# Reading a nanobody interface on a BrnT toxin, substitution by substitution

The surface this nanobody covers on its target, a cyanobacterial BrnT family toxin, spans a helix bearing exposed aromatic rings and a neighbouring sheet where hydrophobic side chains sit among charged ones. The structures and binding effects below are all computed, so treat them as informed guesses rather than measurements.

Target: MFPLQKEAEMVFFDPLAIHDLDPGCITEERFIAVGMGNMGSLLVVIYTLRGEVIRLISARRATKQERKTYEKGI

Starting nanobody: EVQLVESGGGLVEAGGSLRLSCVASGLTSSVVLMAWFRQVPGQEREFVSHIIWNTGSAYYADSVKGRFTISRDNAKNAMYLQMNELKPDDTAVYYCAALDPDLADISGGEFDLFWGQGTQVTVSS

The predicted pose of the binder on its target:
Amino acid sequence: MFPLQKEAEMVFFDPLAIHDLDPGCITEERFIAVGMGNMGSLLVVIYTLRGEVIRLISARRATKQERKTYEKGI
Amino acid sequence: EVQLVESGGGLVEAGGSLRLSCVASGLTSSVVLMAWFRQVPGQEREFVSHIIWNTGSAYYADSVKGRFTISRDNAKNAMYLQMNELKPDDTAVYYCAALDPDLADISGGEFDLFWGQGTQVTVSS
């Protein structure tokens, strides 16, 4: 369990979330979701599609620039 | 009840093409992505490609980039995998998968995917 895991799960319920490939991982295919958690936090969530599940790897709060990118897609 | 039904598999010579289809029912409007995986008996399922449902953005495993193209048809609730320049190493059972967060079981930072029964692709040399 990582610190923002419960909030990160809520990102997958955000219909405006932005998904992309994580270019920083070379050992497995990982993906990024940028979307709203609960309580007004915009999160950047790293996840993988491995085995029979989607597994959340980590989450952090979005930077100001990432928030501006998300808001332009609204 | 969620059902994912794959079709389009078969036997093809190396260098040939196949088009796989996956038709979904029972998913909600919250579906996030659909994906193709493949599996050789005795090995783990291997990611092939996925498509983000609301944007149509597509992503591919390195082993299939440039040869495979994933696409979607929202009106038919269908996803496709166009497979060109097939190689014997592409031989596997191909599975369709979907993430619908409104329906998925969520446990400890994992969302269960919904899966089809698979369609066999065999590439002869």
């Amino acid at each position: 369990m990582f610190p923002l895991q419960k909030e990160a799960e809520m990102v997958f319920f955000d219909p405006l979330a932005i998904h992309d490939l994580d270019p920083g991982c070379i050992t497995e295919e990982r993906f990024i979701a940028v979307g709203m958690g609960n309580m007004g936090s915009l999160l950047v969530v790293i996840y993988t599609l491995r085995g029979e599940v989607i597994r959340l790897i980590s989450a952090r709060r979005a930077t100001k620039q990432e928030r501006k990118t998300y808001e332009k897609g609204i | 009840e969620v059902q994912l039904v794959e079709s389009g598999g078969g036997l093809v010579e190396a260098g040939g093409s196949l088009r796989l289809s996956c038709v979904a029912s029972g998913l909600t409007s919250s579906v996030v992505l659909m994906a193709w995986f493949r599996q050789v008996p005795g090995q783990e399922r291997e990611f092939v490609s996925h498509i983000i449902w609301n944007t149509g953005s597509a992503y591919y495993a390195d082993s299939v980039k440039g040869r495979f193209t994933i696409s979607r048809d929202n009106a038919k609730n269908a996803m496709y995998l166009q497979m060109n320049e097939l190689k014997p190493d592409d031989t596997a059972v191909y599975y369709c998968a979907a993430l619908d967060p409104d329906l998925a079981d969520i446990s400890g930072g994992e969302f269960d995917l919904f899966w089809g029964q698979g369609t066999q692709v065999t590439v002869s040399s």

Numbering is sequential along each chain, not an antibody scheme. Substitutions are always in the binder, and each mutant is built from and compared with the current lead, initially the starting design.

## 1. Ile106Leu

With Ile106Leu, the binder is predicted to bind about as well as before. In CDR3, isoleucine rests against target Glu9 and Phe13, while leucine reaches only Glu9. Binder Phe111 picks up Phe13 but releases target Leu56, apparently an even trade. The lead stays.

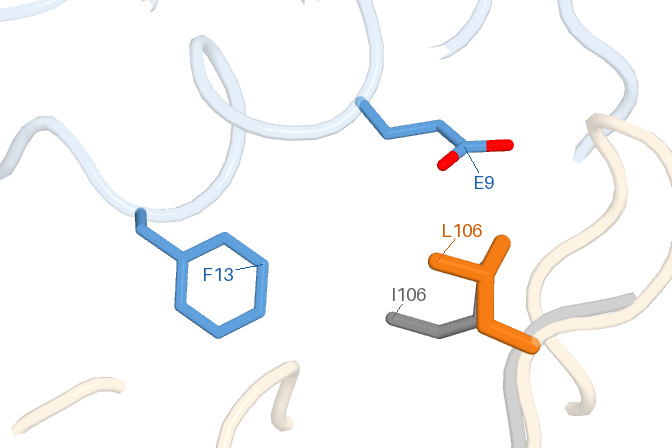
Ile106Leu beside target Glu9 and Phe13, with the old side chain gray, the new one orange and target residues blue. Dashes in these pictures mark polar contacts in a single prediction; some don't hold up in repeat predictions, and the text doesn't count them.

## 2. Phe111Leu

On this prediction, Phe111Leu makes little difference to binding. The CDR3 ring lies against target Glu9, Phe12 and Leu56. Leucine swaps the Glu9 contact for Ile54 and preserves the backbone hydrogen bond to Ile54, so a smaller hydrophobe seems adequate. It is not adopted.

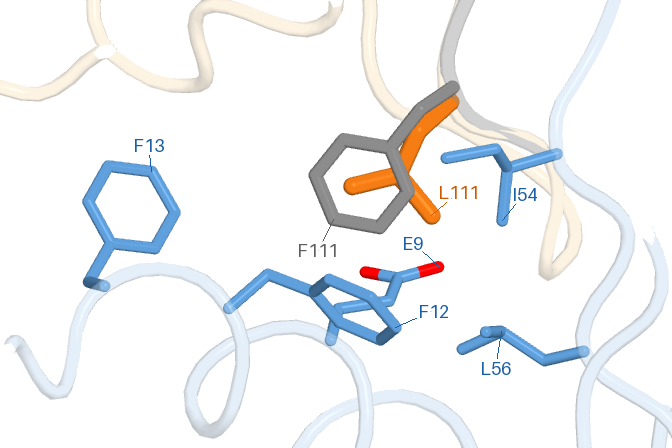
Phe111Leu with target Glu9, Phe12, Phe13, Ile54 and Leu56.

## 3. Gly108Pro

Introducing Gly108Pro increases predicted affinity. Either residue only grazes target Gln5 and Glu9, so direct contact explains little. Proline may stiffen CDR3 in a useful shape. Elsewhere, some packing is lost, while framework Arg45 gains a salt bridge to target Glu52. This becomes the current lead.

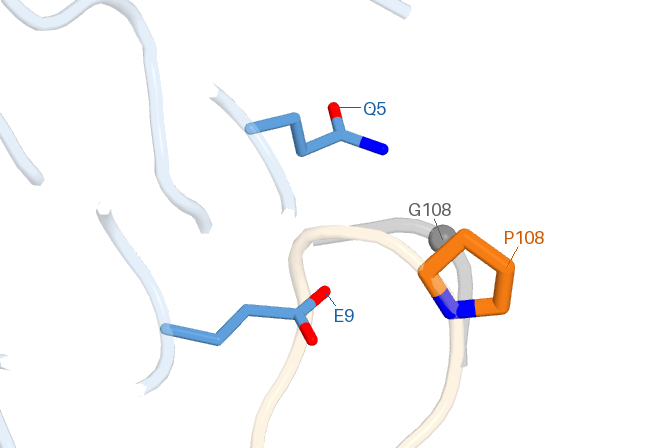
Gly108Pro near target Gln5 and Glu9.

## 4. Val32Ile + Ile52Pro

The model suggests that Val32Ile + Ile52Pro lowers affinity. Val32 in CDR1 and Ile52 in CDR2 both lean on target His19. Ile32 meets target Phe12 instead, and Pro52 hardly reaches His19. Uncovering that histidine may be the cost, though either substitution could be responsible. Neither is kept.

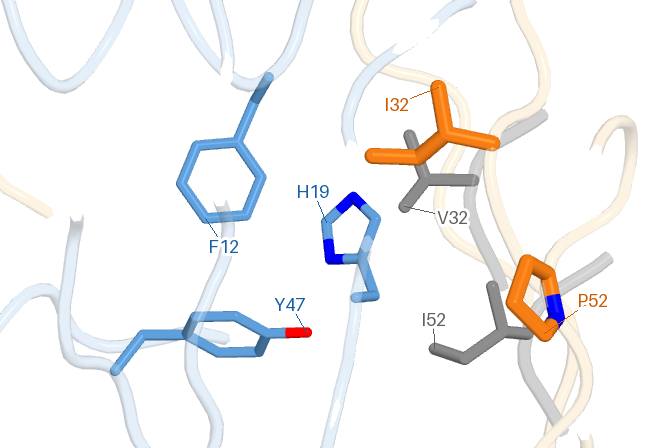
Val32Ile + Ile52Pro with target Phe12, His19 and Tyr47.

## 5. Leu99Phe

Predicted binding by the Leu99Phe mutant surpasses the current lead's. This CDR3 position retains target Phe12 and Ile54 and adds Tyr47, suggesting that the larger ring fills an aromatic hollow better. Binder Ile52 also trades target His19 for Asp20 and Phe31, and binder Leu33 reaches Phe31. Phe99 is carried forward.

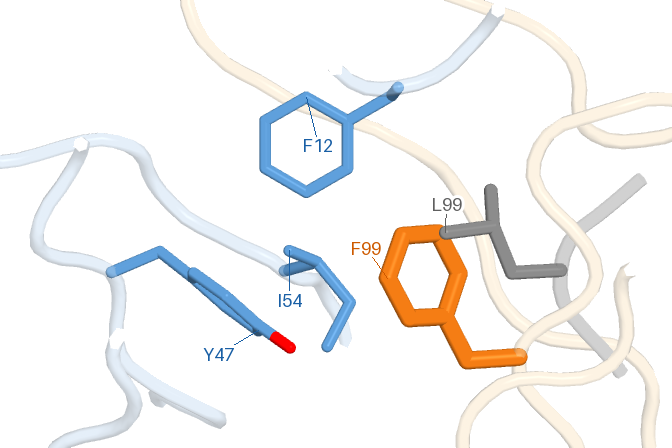
Leu99Phe among target Phe12, Tyr47 and Ile54.

## 6. Phe99Leu + Pro108Lys

With Phe99Leu + Pro108Lys, the binder is predicted to bind less well. Leu99 loses target Tyr47, and binder Leu33 and Ile52 leave target Phe31. Lys108, like proline, only skims target Gln5 and Glu9, forming no salt bridge. Undoing the previous gain could suffice to explain this, leaving lysine's share unknown. The lead stands.

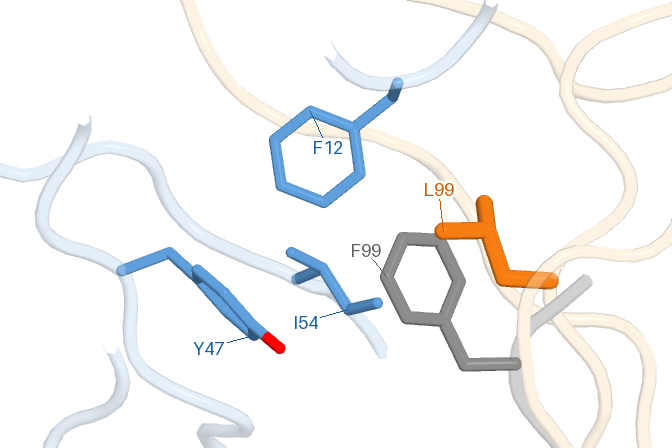
Phe99Leu with target Phe12, Tyr47 and Ile54.

## 7. Ser57Tyr + Ile106Val

On this prediction, Ser57Tyr + Ile106Val weakens binding. Ser57 in CDR2 hydrogen-bonds to target Asp20 and touches Leu21, and the bulky tyrosine maintains neither interaction. Position 106 goes from no stable contact to brushing target Glu9. Tyrosine is the likelier cause, though it is not tested alone. Both are dropped.

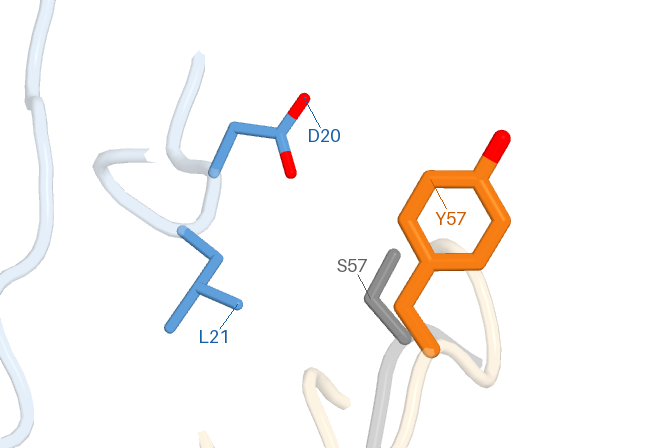
Ser57Tyr beside target Asp20 and Leu21.

## 8. Phe111Gln

Introducing Phe111Gln sharply decreases predicted affinity. In the lead, Phe111 nestles among target Phe12, Phe13, Ile54 and Leu56. The mutant cannot be placed reliably, so its contacts are unknown. Since leucine is tolerated here, the likely problem is a polar amide in an oily pocket. Phe111 stays.

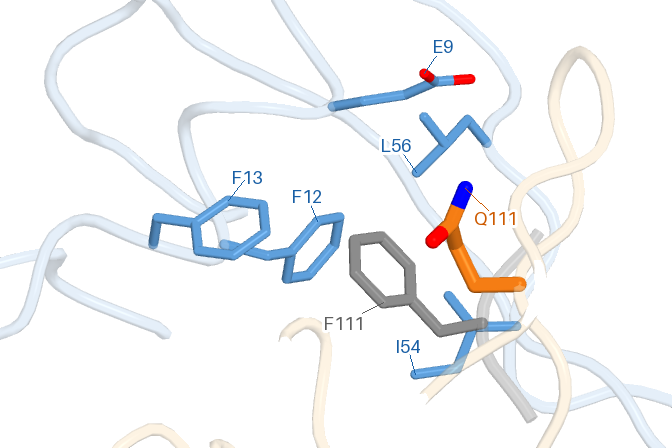
Phe111Gln with target Glu9, Phe12, Phe13, Ile54 and Leu56.

## 9. Gly109Gln

The model suggests that Gly109Gln leaves affinity far lower. The backbone of this CDR3 glycine hydrogen-bonds to target Glu9 and Leu56. Glutamine keeps the Leu56 bond and adds contacts with target Phe2 and Gln5, but loses the Glu9 bond. The close approach probably depends on glycine's small size or backbone freedom, and Gly109 is retained.

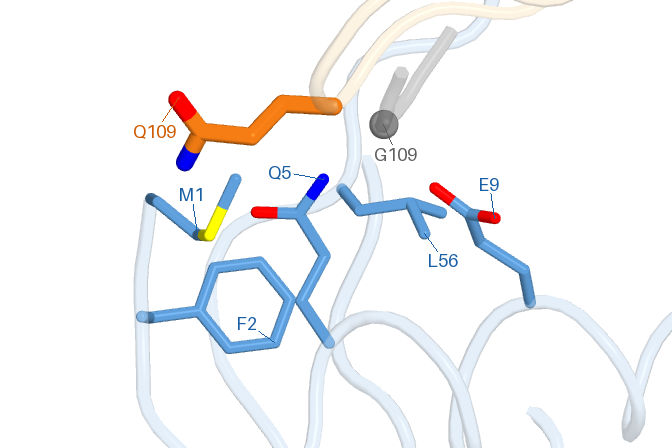
Gly109Gln with target Met1, Phe2, Gln5, Glu9 and Leu56.

## 10. Val32Gln

Predicted binding by the Val32Gln mutant trails the current lead's. Valine sits against target His19, whereas glutamine touches target Phe12 and hydrogen-bonds to the backbone of Phe12 and Asp14. The binder shifts, and its Leu33 and Ile52 lose target Phe31. The new bonds apparently fail to repay the lost packing, so Val32 remains.

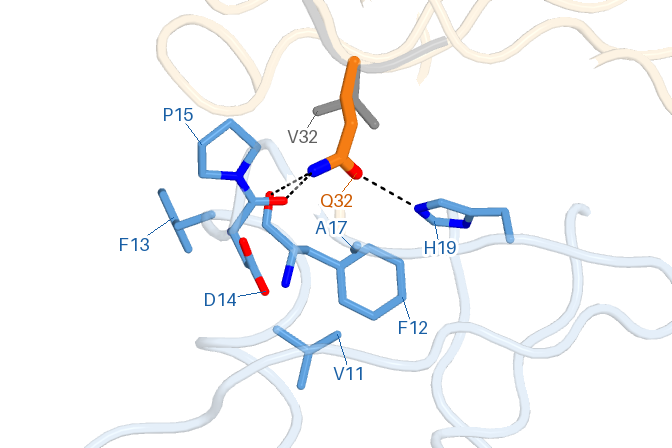
Val32Gln, with the old binder overlaid on the new pose, near target Phe12, Asp14 and His19.

## 11. Ala35Arg + Leu113Met

With Ala35Arg + Leu113Met, the binder is expected to bind much worse. Ala35 in CDR1 scarcely contacts target Leu49, while arginine presses against it and forms a salt bridge to target Glu29. Met113 in CDR3 keeps target Glu52 and Ile54 but loses Leu49, as do framework Phe37 and Phe47. Arginine may crowd this hydrophobic cluster, but the two effects cannot be separated. Neither is kept.

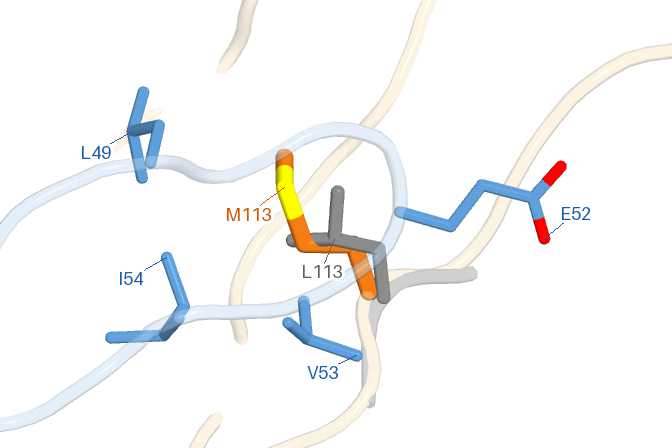
Leu113Met with target Leu49, Glu52, Val53 and Ile54.

## 12. Leu113Val

On this prediction, Leu113Val leaves binding essentially unchanged. The shorter valine gives up target Glu52 but still covers Leu49 and Ile54, which are probably the contacts that matter here. The lead keeps leucine.

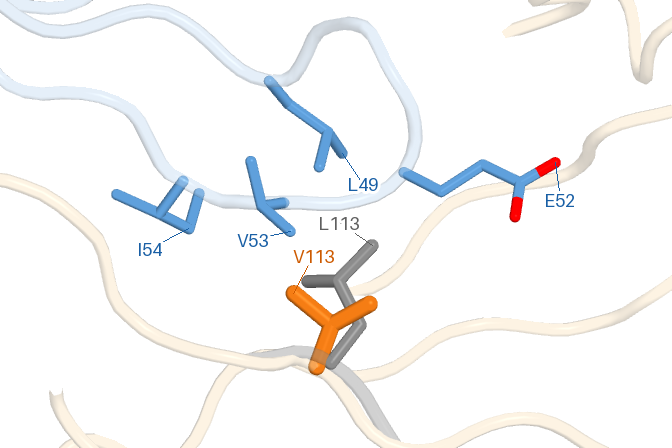
Leu113Val with target Leu49, Glu52, Val53 and Ile54.

## 13. Ile52Leu + Asp102Phe

Introducing Ile52Leu + Asp102Phe increases predicted affinity. Leu52 touches the same target residues as isoleucine: Asp20, Leu21 and Phe31. In CDR3, Asp102 is only just within reach of target Phe12 and Phe13, while phenylalanine settles onto Phe13 and Pro15. A ring should suit that nonpolar patch better than a carboxylate, although its effect is not isolated. Both enter the lead, despite binder Ser57 losing its bond to Asp20.

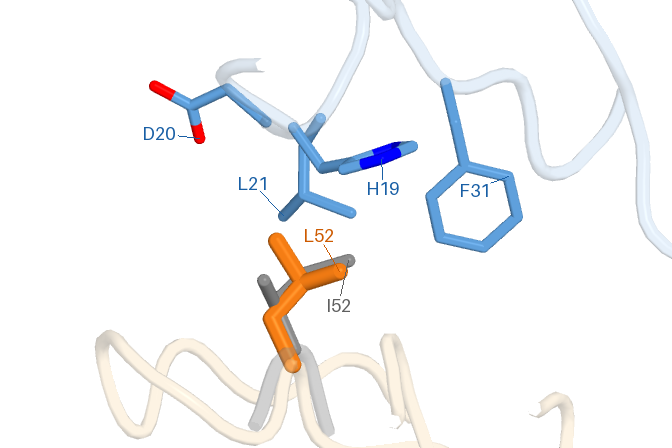
Ile52Leu with target His19, Asp20, Leu21 and Phe31.

## 14. Tyr59Arg + Ile106Leu

The model suggests that Tyr59Arg + Ile106Leu raises affinity. In CDR2, Tyr59 touches target Glu29, and arginine adds Leu21 while bringing positive charge to an acidic loop, though without a salt bridge of its own. Leu106 adds target Glu9 to its Phe13 contact, and binder Arg45 pairs with target Glu52. Ile106Leu alone was neutral earlier, which hints at arginine, but the background has since changed. Both are carried forward.

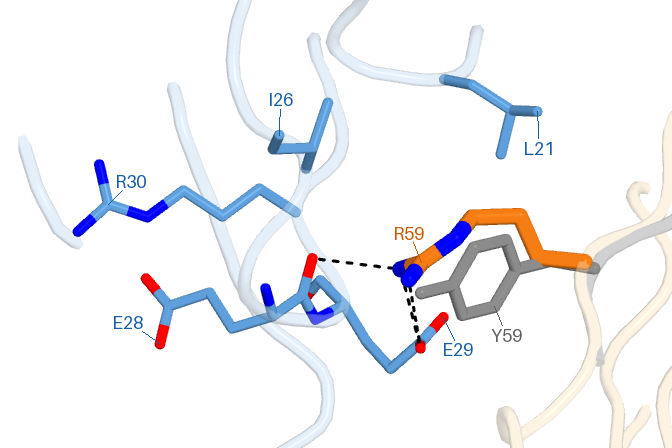
Tyr59Arg near target Leu21, Glu28 and Glu29.

## 15. Leu52Ile + Phe99Ile

Predicted binding by the Leu52Ile + Phe99Ile mutant falls far behind the current lead's. Position 52 leaves target Asp20, Leu21 and Phe31 for His19, position 99 keeps target Ile54 but loses Phe12, and the binder shifts. Earlier leads accommodate Ile52, so losing the ring at 99 is the likelier cause. The lead is unchanged.

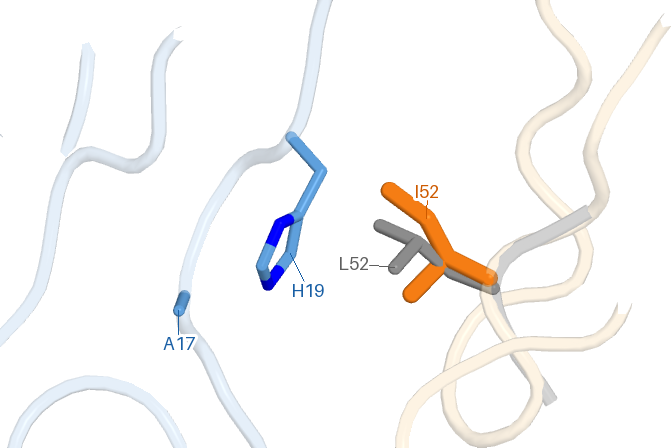
Leu52Ile, with the old binder overlaid on the new pose, near target Ala17 and His19.

## 16. Phe99Leu + Phe102Tyr

With Phe99Leu + Phe102Tyr, the binder is predicted to bind far less well. Leu99 still touches target Phe12 and Ile54, but binder Leu52 loses target Leu21 and Phe31. Tyr102 stays on target Phe13 and hydrogen-bonds to its backbone, while leaving Pro15. Either substitution may contribute, and neither is kept.

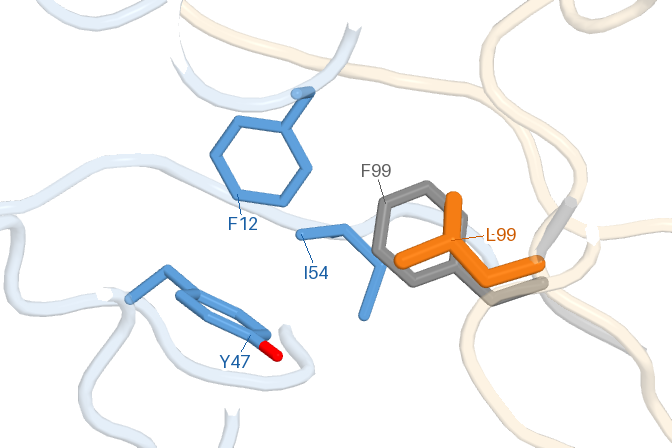
Phe99Leu with target Phe12, Tyr47 and Ile54.

## What this target wants from a binder

The best design overall is mutant 14, which carries Ile52Leu + Tyr59Arg + Leu99Phe + Asp102Phe + Ile106Leu + Gly108Pro. It is predicted to bind far better than the starting design, with a confidently modelled interface.

Final nanobody: EVQLVESGGGLVEAGGSLRLSCVASGLTSSVVLMAWFRQVPGQEREFVSHILWNTGSARYADSVKGRFTISRDNAKNAMYLQMNELKPDDTAVYYCAAFDPFLADLSPGEFDLFWGQGTQVTVSS

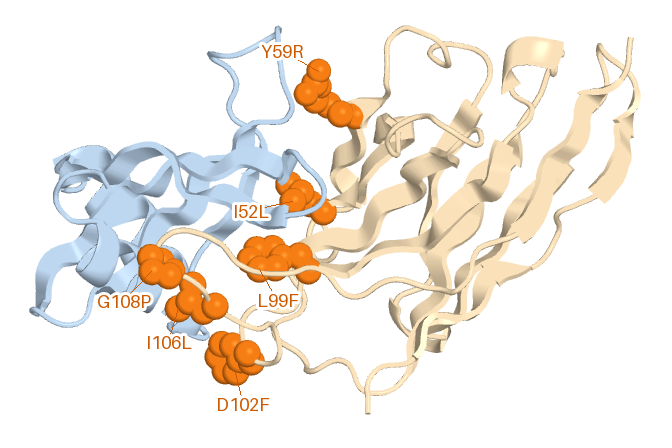
The final complex, with the target pale blue, the binder pale orange and side chains that differ from the start as orange spheres.

The predictions favor a hydrophobic CDR3 covering target Phe12, Phe13, Ile54 and Leu56. That means phenylalanine at binder position 99, phenylalanine or leucine at 111, and leucine or valine at 113, over target Leu49 and Ile54. They also favor Pro108 and Gly109, whose backbone bonds to target Glu9 and Leu56.

Around this core, the favored design has Val32 on target His19, Leu52 on target Leu21 and Phe31, Phe102 on target Phe13 and Pro15, and Arg59 beside target Glu29. The last three are supported only by paired substitutions. Binder Arg45 and Glu110 supply salt bridges to target Glu52 and Arg55.

The predictions argue against glutamine at binder positions 32, 109 and 111, against shrinking Phe99 and, more tentatively, against bulky residues at 35 and 57. On this surface, they do not favor a new hydrogen bond or salt bridge that comes at the expense of hydrophobic packing.